Engineer: The site on the bacterial mRNA interferase YafQ mixes charged side chains, hydrophobic ones and a stretch of strand backbone. A binder has to make up for the water it displaces from the polar groups while fitting against the oily ones.

The target is: MLKPIYTRQFAKDLKKMQKPGKSPKKIKNIMDDLVNEIPLDVKHRDHKLIGYYKGRRECHVEADWLLIYKATEKEIIFERTGTHSDLFD

The starting minibinder, 64 residues long, is: QNESNNLEDVTEAELESARREALAMIDSGEIVITGEEGEGEDDIRYLIATIIALLILNARRRAQ

Predicted complex (target, then binder):
Amino acid sequence: MLKPIYTRQFAKDLKKMQKPGKSPKKIKNIMDDLVNEIPLDVKHRDHKLIGYYKGRRECHVEADWLLIYKATEKEIIFERTGTHSDLFD
Amino acid sequence: QNESNNLEDVTEAELESARREALAMIDSGEIVITGEEGEGEDDIRYLIATIIALLILNARRRAQ
Repeated sequence: MLKPIYTRQFAKDLKKMQKPGKSPKKIKNIMDDLVNEIPLDVKHRDHKLIGYYKGRRECHVEADWLLIYKATEKEIIFERTGTHSDLFD
Repeated sequence: QNESNNLEDVTEAELESARREALAMIDSGEIVITGEEGEGEDDIRYLIATIIALLILNARRRAQ
């Protein structure tokens, strides 16, 4: 079980994503799996990032809802969440 | 029907109680929030506590 760390920006991002049709259950369930080191379903397309986010991973909560995090052997940092436009524009 | 974690039936009282537990864990350092403090720090703590409260409630129901 990894120790979860939350960034202040992640909280702001998550508040912005509270929209009709966006279920907080999906991101919560993914975060729970990541903290407990349970492999994500392949549909979430979990993968390493390059460039600005080098060292982080990205997974898809939904088609245009991303979660960016950094995991070490002991900790997981939930850094950002949002649309592609919000995170890469 | 297909929501086995049963979080749809969480009452406001249950959520408030779990949120208070999460805030205490943040204050004790058991839960870590990182990054520079800025505007809306109370809102940020509340949002993180709400997320963690949901995780706590989910874990308790899975343990039963």

Analyst: All structures and outcomes here come from computation, not experiment. Each variant alters the binder and is compared with the baseline, the best design up to that point.

Engineer: Is the L55Q variant a poorer binder than the starting design?

Analyst: No, it is predicted to be equivalent, so the baseline stands. L55, in the binder's second helix, rests against target K28. Glutamine only grazes target Y6, M31 and D32, while binder L47 gains contact with target L14, which may offset the loss.

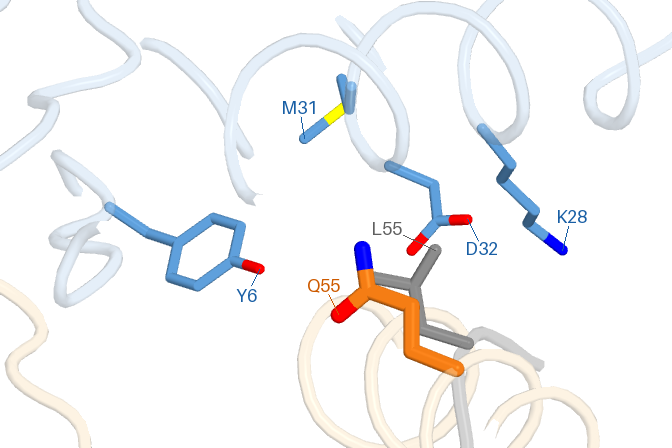
L55Q is shown with the old side chain in gray, the new one in orange, and target Y6, K28, M31 and D32 in blue. Only one of the repeated predictions is pictured each time, with dashes for its possible hydrogen bonds; the description keeps to bonds found in a majority of the models.

Engineer: Does T34D+I51Q bind less or more avidly than the baseline?

Analyst: Less avidly, by prediction. In the binder's loop, T34 lies against target I5 and T7 and makes backbone hydrogen bonds with target Y6 and R8. In the helix, I51 meets target L14. The variant cannot be placed reliably, so its contacts are unknown, and neither swap can be blamed alone.

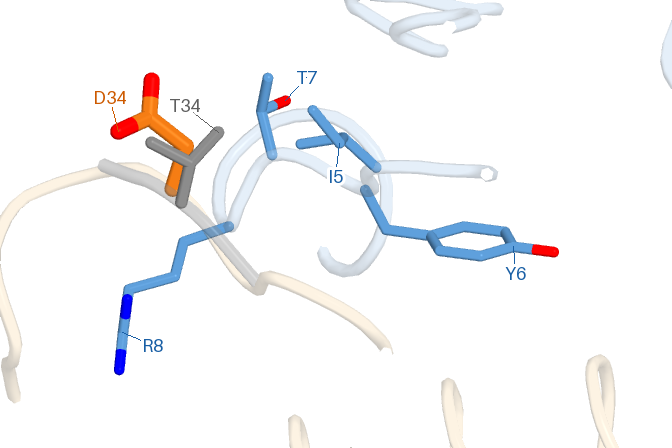
T34D is shown with target I5, Y6, T7 and R8.

Engineer: Would E37R outcompete the baseline for the target?

Analyst: Plausibly not; the models look evenly matched. Binder loop residue E37 forms a salt bridge with target R8, and arginine puts a like charge there instead. The contacts don't explain why that is tolerated.

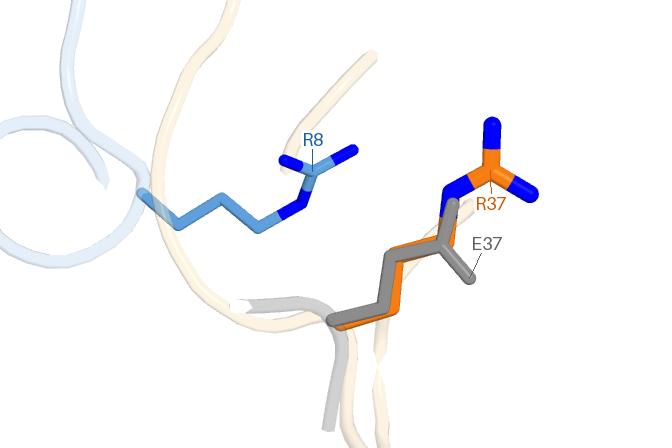
E37R is shown beside target R8.

Engineer: Does E3V make a poorer binder?

Analyst: No, an equivalent one in the predictions. Neither glutamate nor valine keeps a steady hold on the target from this loop near the binder's N-terminus, which probably accounts for the tie.

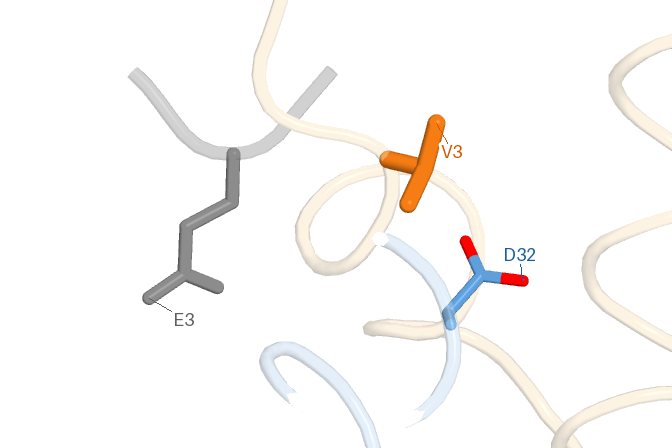
E3V is shown with target D32, the old binder laid onto the new pose.

Engineer: Does E37Q bind less or more avidly?

Analyst: Equally avidly, as modelled. Glutamine gives up the salt bridge but still lies against target R8. With negative, positive and neutral residues faring alike, charge at binder position 37 seems to matter little. The starting design remains the baseline.

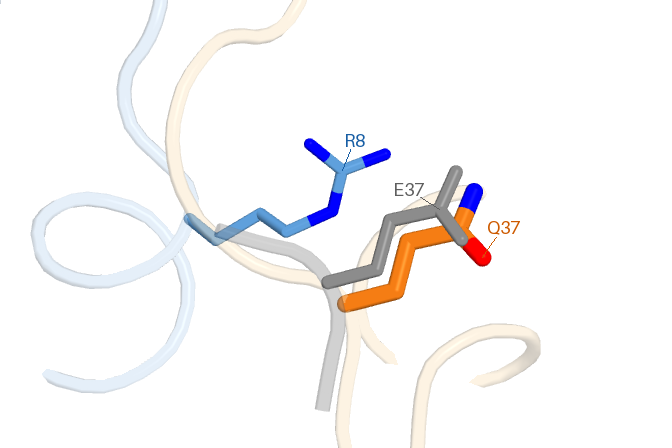
E37Q is shown beside target R8.

Engineer: Would D43E+L47I win the target from the baseline?

Analyst: Yes, it is predicted to, and it becomes the new baseline. Both swaps are in the binder's second helix. E43 keeps the salt bridge that aspartate makes with target K15, and its longer chain also rests against that lysine. Where L47 meets target K15, I47 reaches target A11 and L14 as well, though binder I44 loses touch with target K12. Broader hydrophobic contact may explain the gain, but this variant cannot divide the credit.

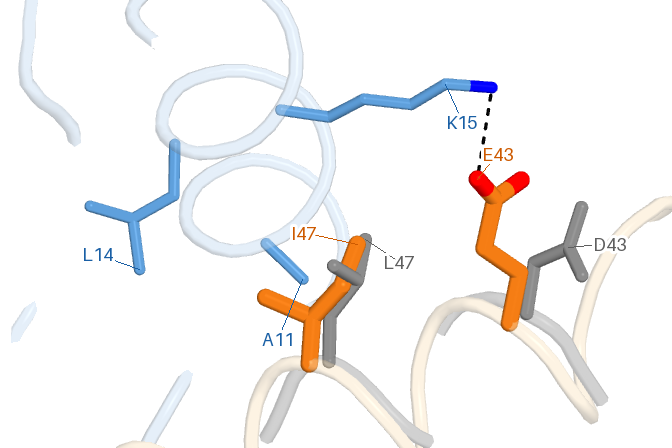
D43E+L47I is shown with target A11, L14 and K15.

Engineer: Is E43K a poorer binder than this baseline?

Analyst: Yes, it is predicted to be poorer. Both the salt bridge and the packing with target K15 disappear, and the new lysine finds no lasting partner. Repulsion between the lysines is a likely reason, and E43 stays.

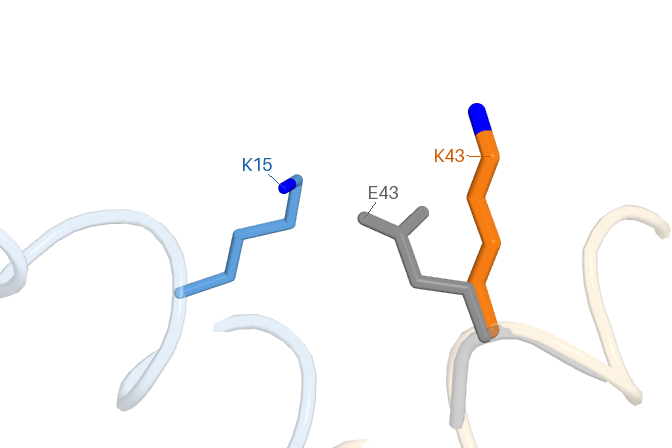
E43K is shown with target K15.

Engineer: Is G29N a less or more avid binder?

Analyst: It is computed to be equally avid, so it is not carried forward. Glycine and asparagine alike only brush target K3 from this binder loop position, so little changes at the interface.

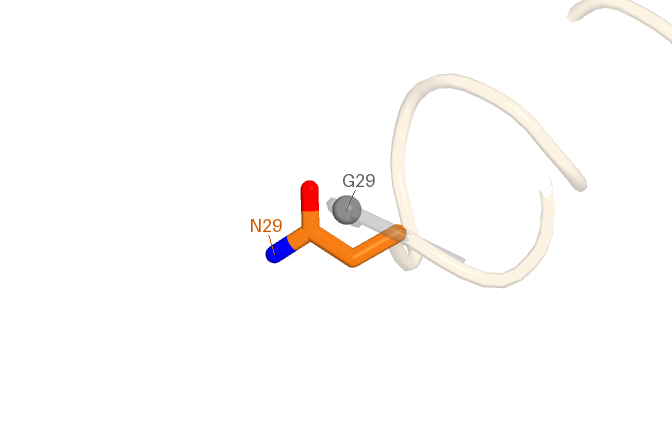
G29N is shown with no target residue near enough to draw.

Engineer: Would I47A outcompete the baseline?

Analyst: No, it is expected to lose. Isoleucine spans target A11, L14 and K15, whereas alanine scarcely reaches even A11. Binder I44 regains contact with target K12, but apparently that cannot replace the missing hydrophobic bulk.

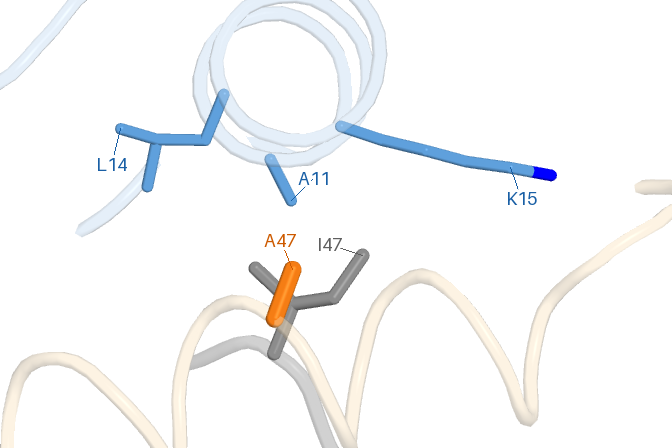
I47A is shown with target A11, L14 and K15.

Engineer: Is I51Y a poorer binder?

Analyst: Yes, poorer by prediction. In this baseline, binder I51 sits against target L14 and M31. Tyrosine keeps L14 but trades M31 for target P24, and binder E37 stops packing against target R8. The large ring with its polar hydroxyl may fit this oily patch less well than isoleucine.

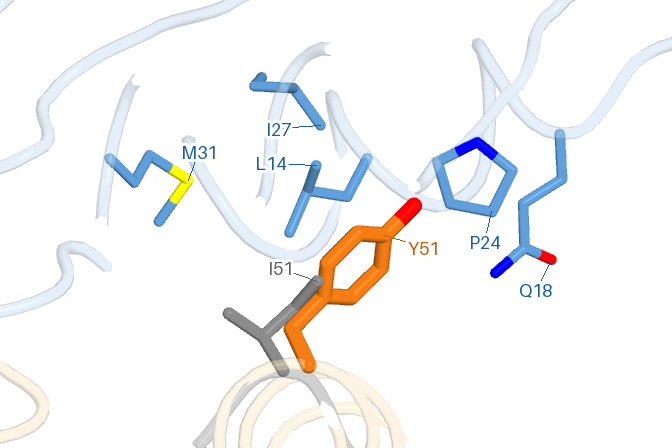
I51Y is shown with target L14, Q18, P24, I27 and M31.

Engineer: Does G35Y bind less or more avidly?

Analyst: Far less avidly, the predictions say. The backbone of binder G35 hydrogen-bonds to target R8, and with tyrosine there is no trustworthy model of the complex. The loop may need glycine's small size or its unusual backbone angles, though no new contacts are available to confirm that.

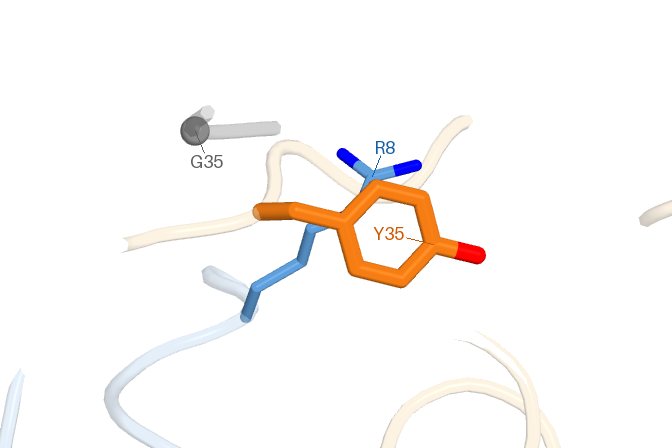
G35Y is shown with target R8, the variant laid onto the earlier design's pose.

Engineer: Would I44Y beat the baseline to the target?

Analyst: No, the models suggest it would lose. From the binder's second helix, I44 touches target R8 and A11. Tyrosine touches target A11 and K12 instead. Leaving R8 may be the cost, or the ring may be too bulky between the helices.

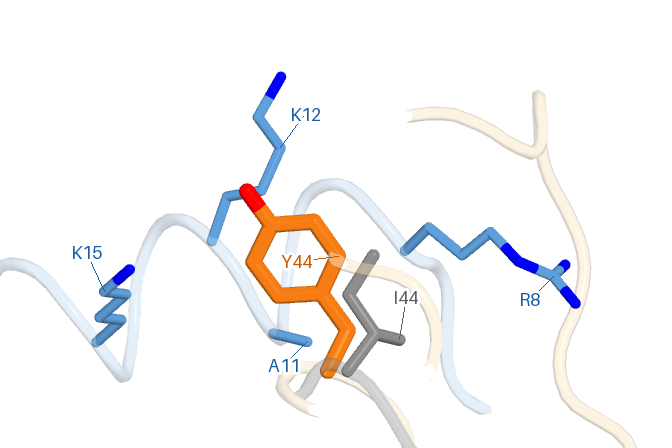
I44Y is shown with target R8, A11, K12 and K15.

Engineer: Is N58A a poorer binder?

Analyst: No, it is predicted to be far better, and it joins D43E+L47I in the baseline. N58, in the binder's second helix, hydrogen-bonds to target D32, while alanine only skims target K28 and D32. Contacts alone don't explain so large a gain. Alanine favors a helix more than asparagine does, and the hydrogen bond may not repay the cost of stripping water from its partners.

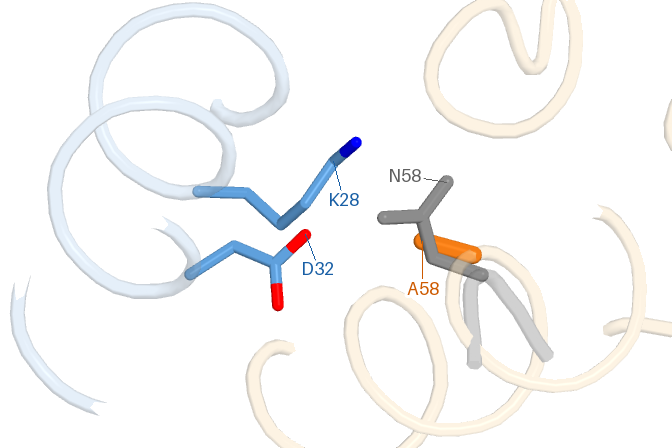
N58A is shown with target K28 and D32.

Engineer: Does V32P bind less or more avidly than that baseline?

Analyst: More avidly, as computed, so P32 is carried forward. In the binder's loop, valine lies against target I5 and makes a backbone hydrogen bond with target Y6. Proline keeps both and adds contact with target K3, although binder T34 slips away from target I5. The ring may also hold the loop in a shape suited to the target's strand.

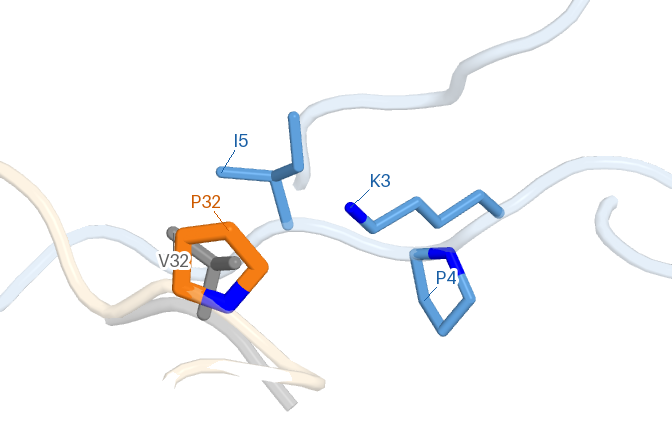
V32P is shown with target K3, P4 and I5.

Engineer: Would L55Y outcompete the baseline?

Analyst: No, it is predicted to lose by a wide margin. Binder L55 now rests against target K28 and D32, and tyrosine keeps only D32. Glutamine also gives up K28, in the starting design, without a penalty, so the bulk of the ring is a likelier cause than that lost contact alone.

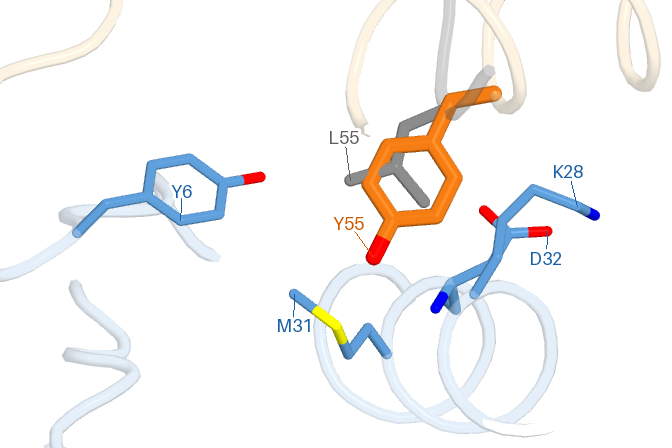
L55Y is shown with target Y6, K28, M31 and D32.

Engineer: Is N5V+I47P a poorer binder?

Analyst: Yes, it is modelled as poorer. Binder loop residue N5 has a backbone hydrogen bond to target K28 and touches target D32, whereas valine makes no stable contact. P47 keeps target L14 and K15 but exchanges target A11 for Q18.

Elsewhere, binder I33, I44 and I48 gain contact with target Y6, K12 and F10, respectively. Target R8 loses its hydrogen bond with the backbone of binder I33, along with its packing and salt bridge with binder E37. Proline may distort the helix and shift the interface, but the effects of the swaps cannot be separated.

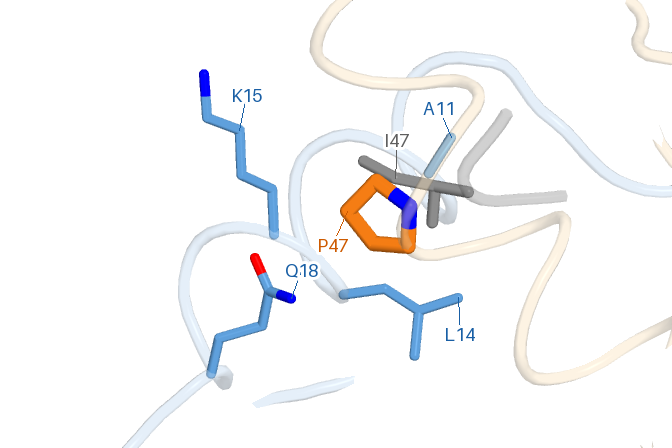
I47P is shown with target A11, L14, K15 and Q18.

Engineer: Which design is best overall?

Analyst: The one carrying V32P+D43E+L47I+N58A. It is predicted to bind far better than the start, and its interface is modelled with confidence.

Its sequence is: QNESNNLEDVTEAELESARREALAMIDSGEIPITGEEGEGEDEIRYIIATIIALLILAARRRAQ

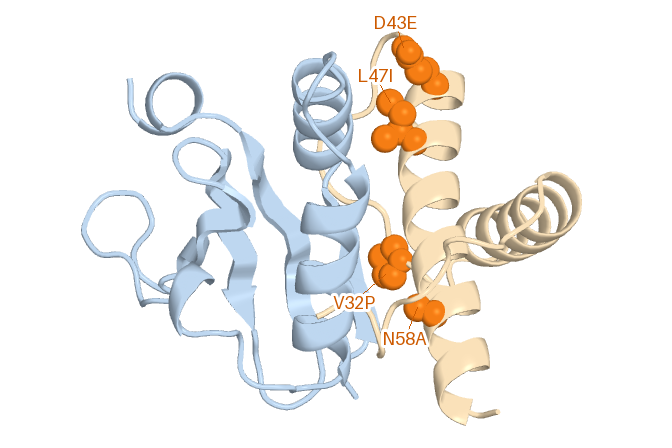
The whole final complex is shown with the target in pale blue, the binder in pale orange, and the side chains changed by V32P+D43E+L47I+N58A as orange spheres.

Engineer: What does this target want from a binder?

Analyst: The predictions favor a loop at binder positions 32 to 35 whose backbone hydrogen-bonds to target Y6 and R8, with proline at 32 and glycine at 35. Beside it, they favor a helix with an aliphatic face. Binder I44 and I47 cover the target helix from R8 to K15, while binder I51 and L55 meet the region around target K28, M31 and D32. Binder I48, I52 and L54 complete that face, though no variant tests them. At binder position 58, alanine is strongly preferred to asparagine.

They also favor an acidic side chain at binder position 43, opposite target K15. Binder E41 pairs with target R8, and binder R62 with target D32 and D33, but their value is untested, and position 37 shows that a modelled salt bridge can be dispensable.

The predictions argue against tyrosine at binder positions 44 and 51, and especially at 35 and 55. They also disfavor lysine at 43, alanine at 47, and the combinations T34D+I51Q and N5V+I47P.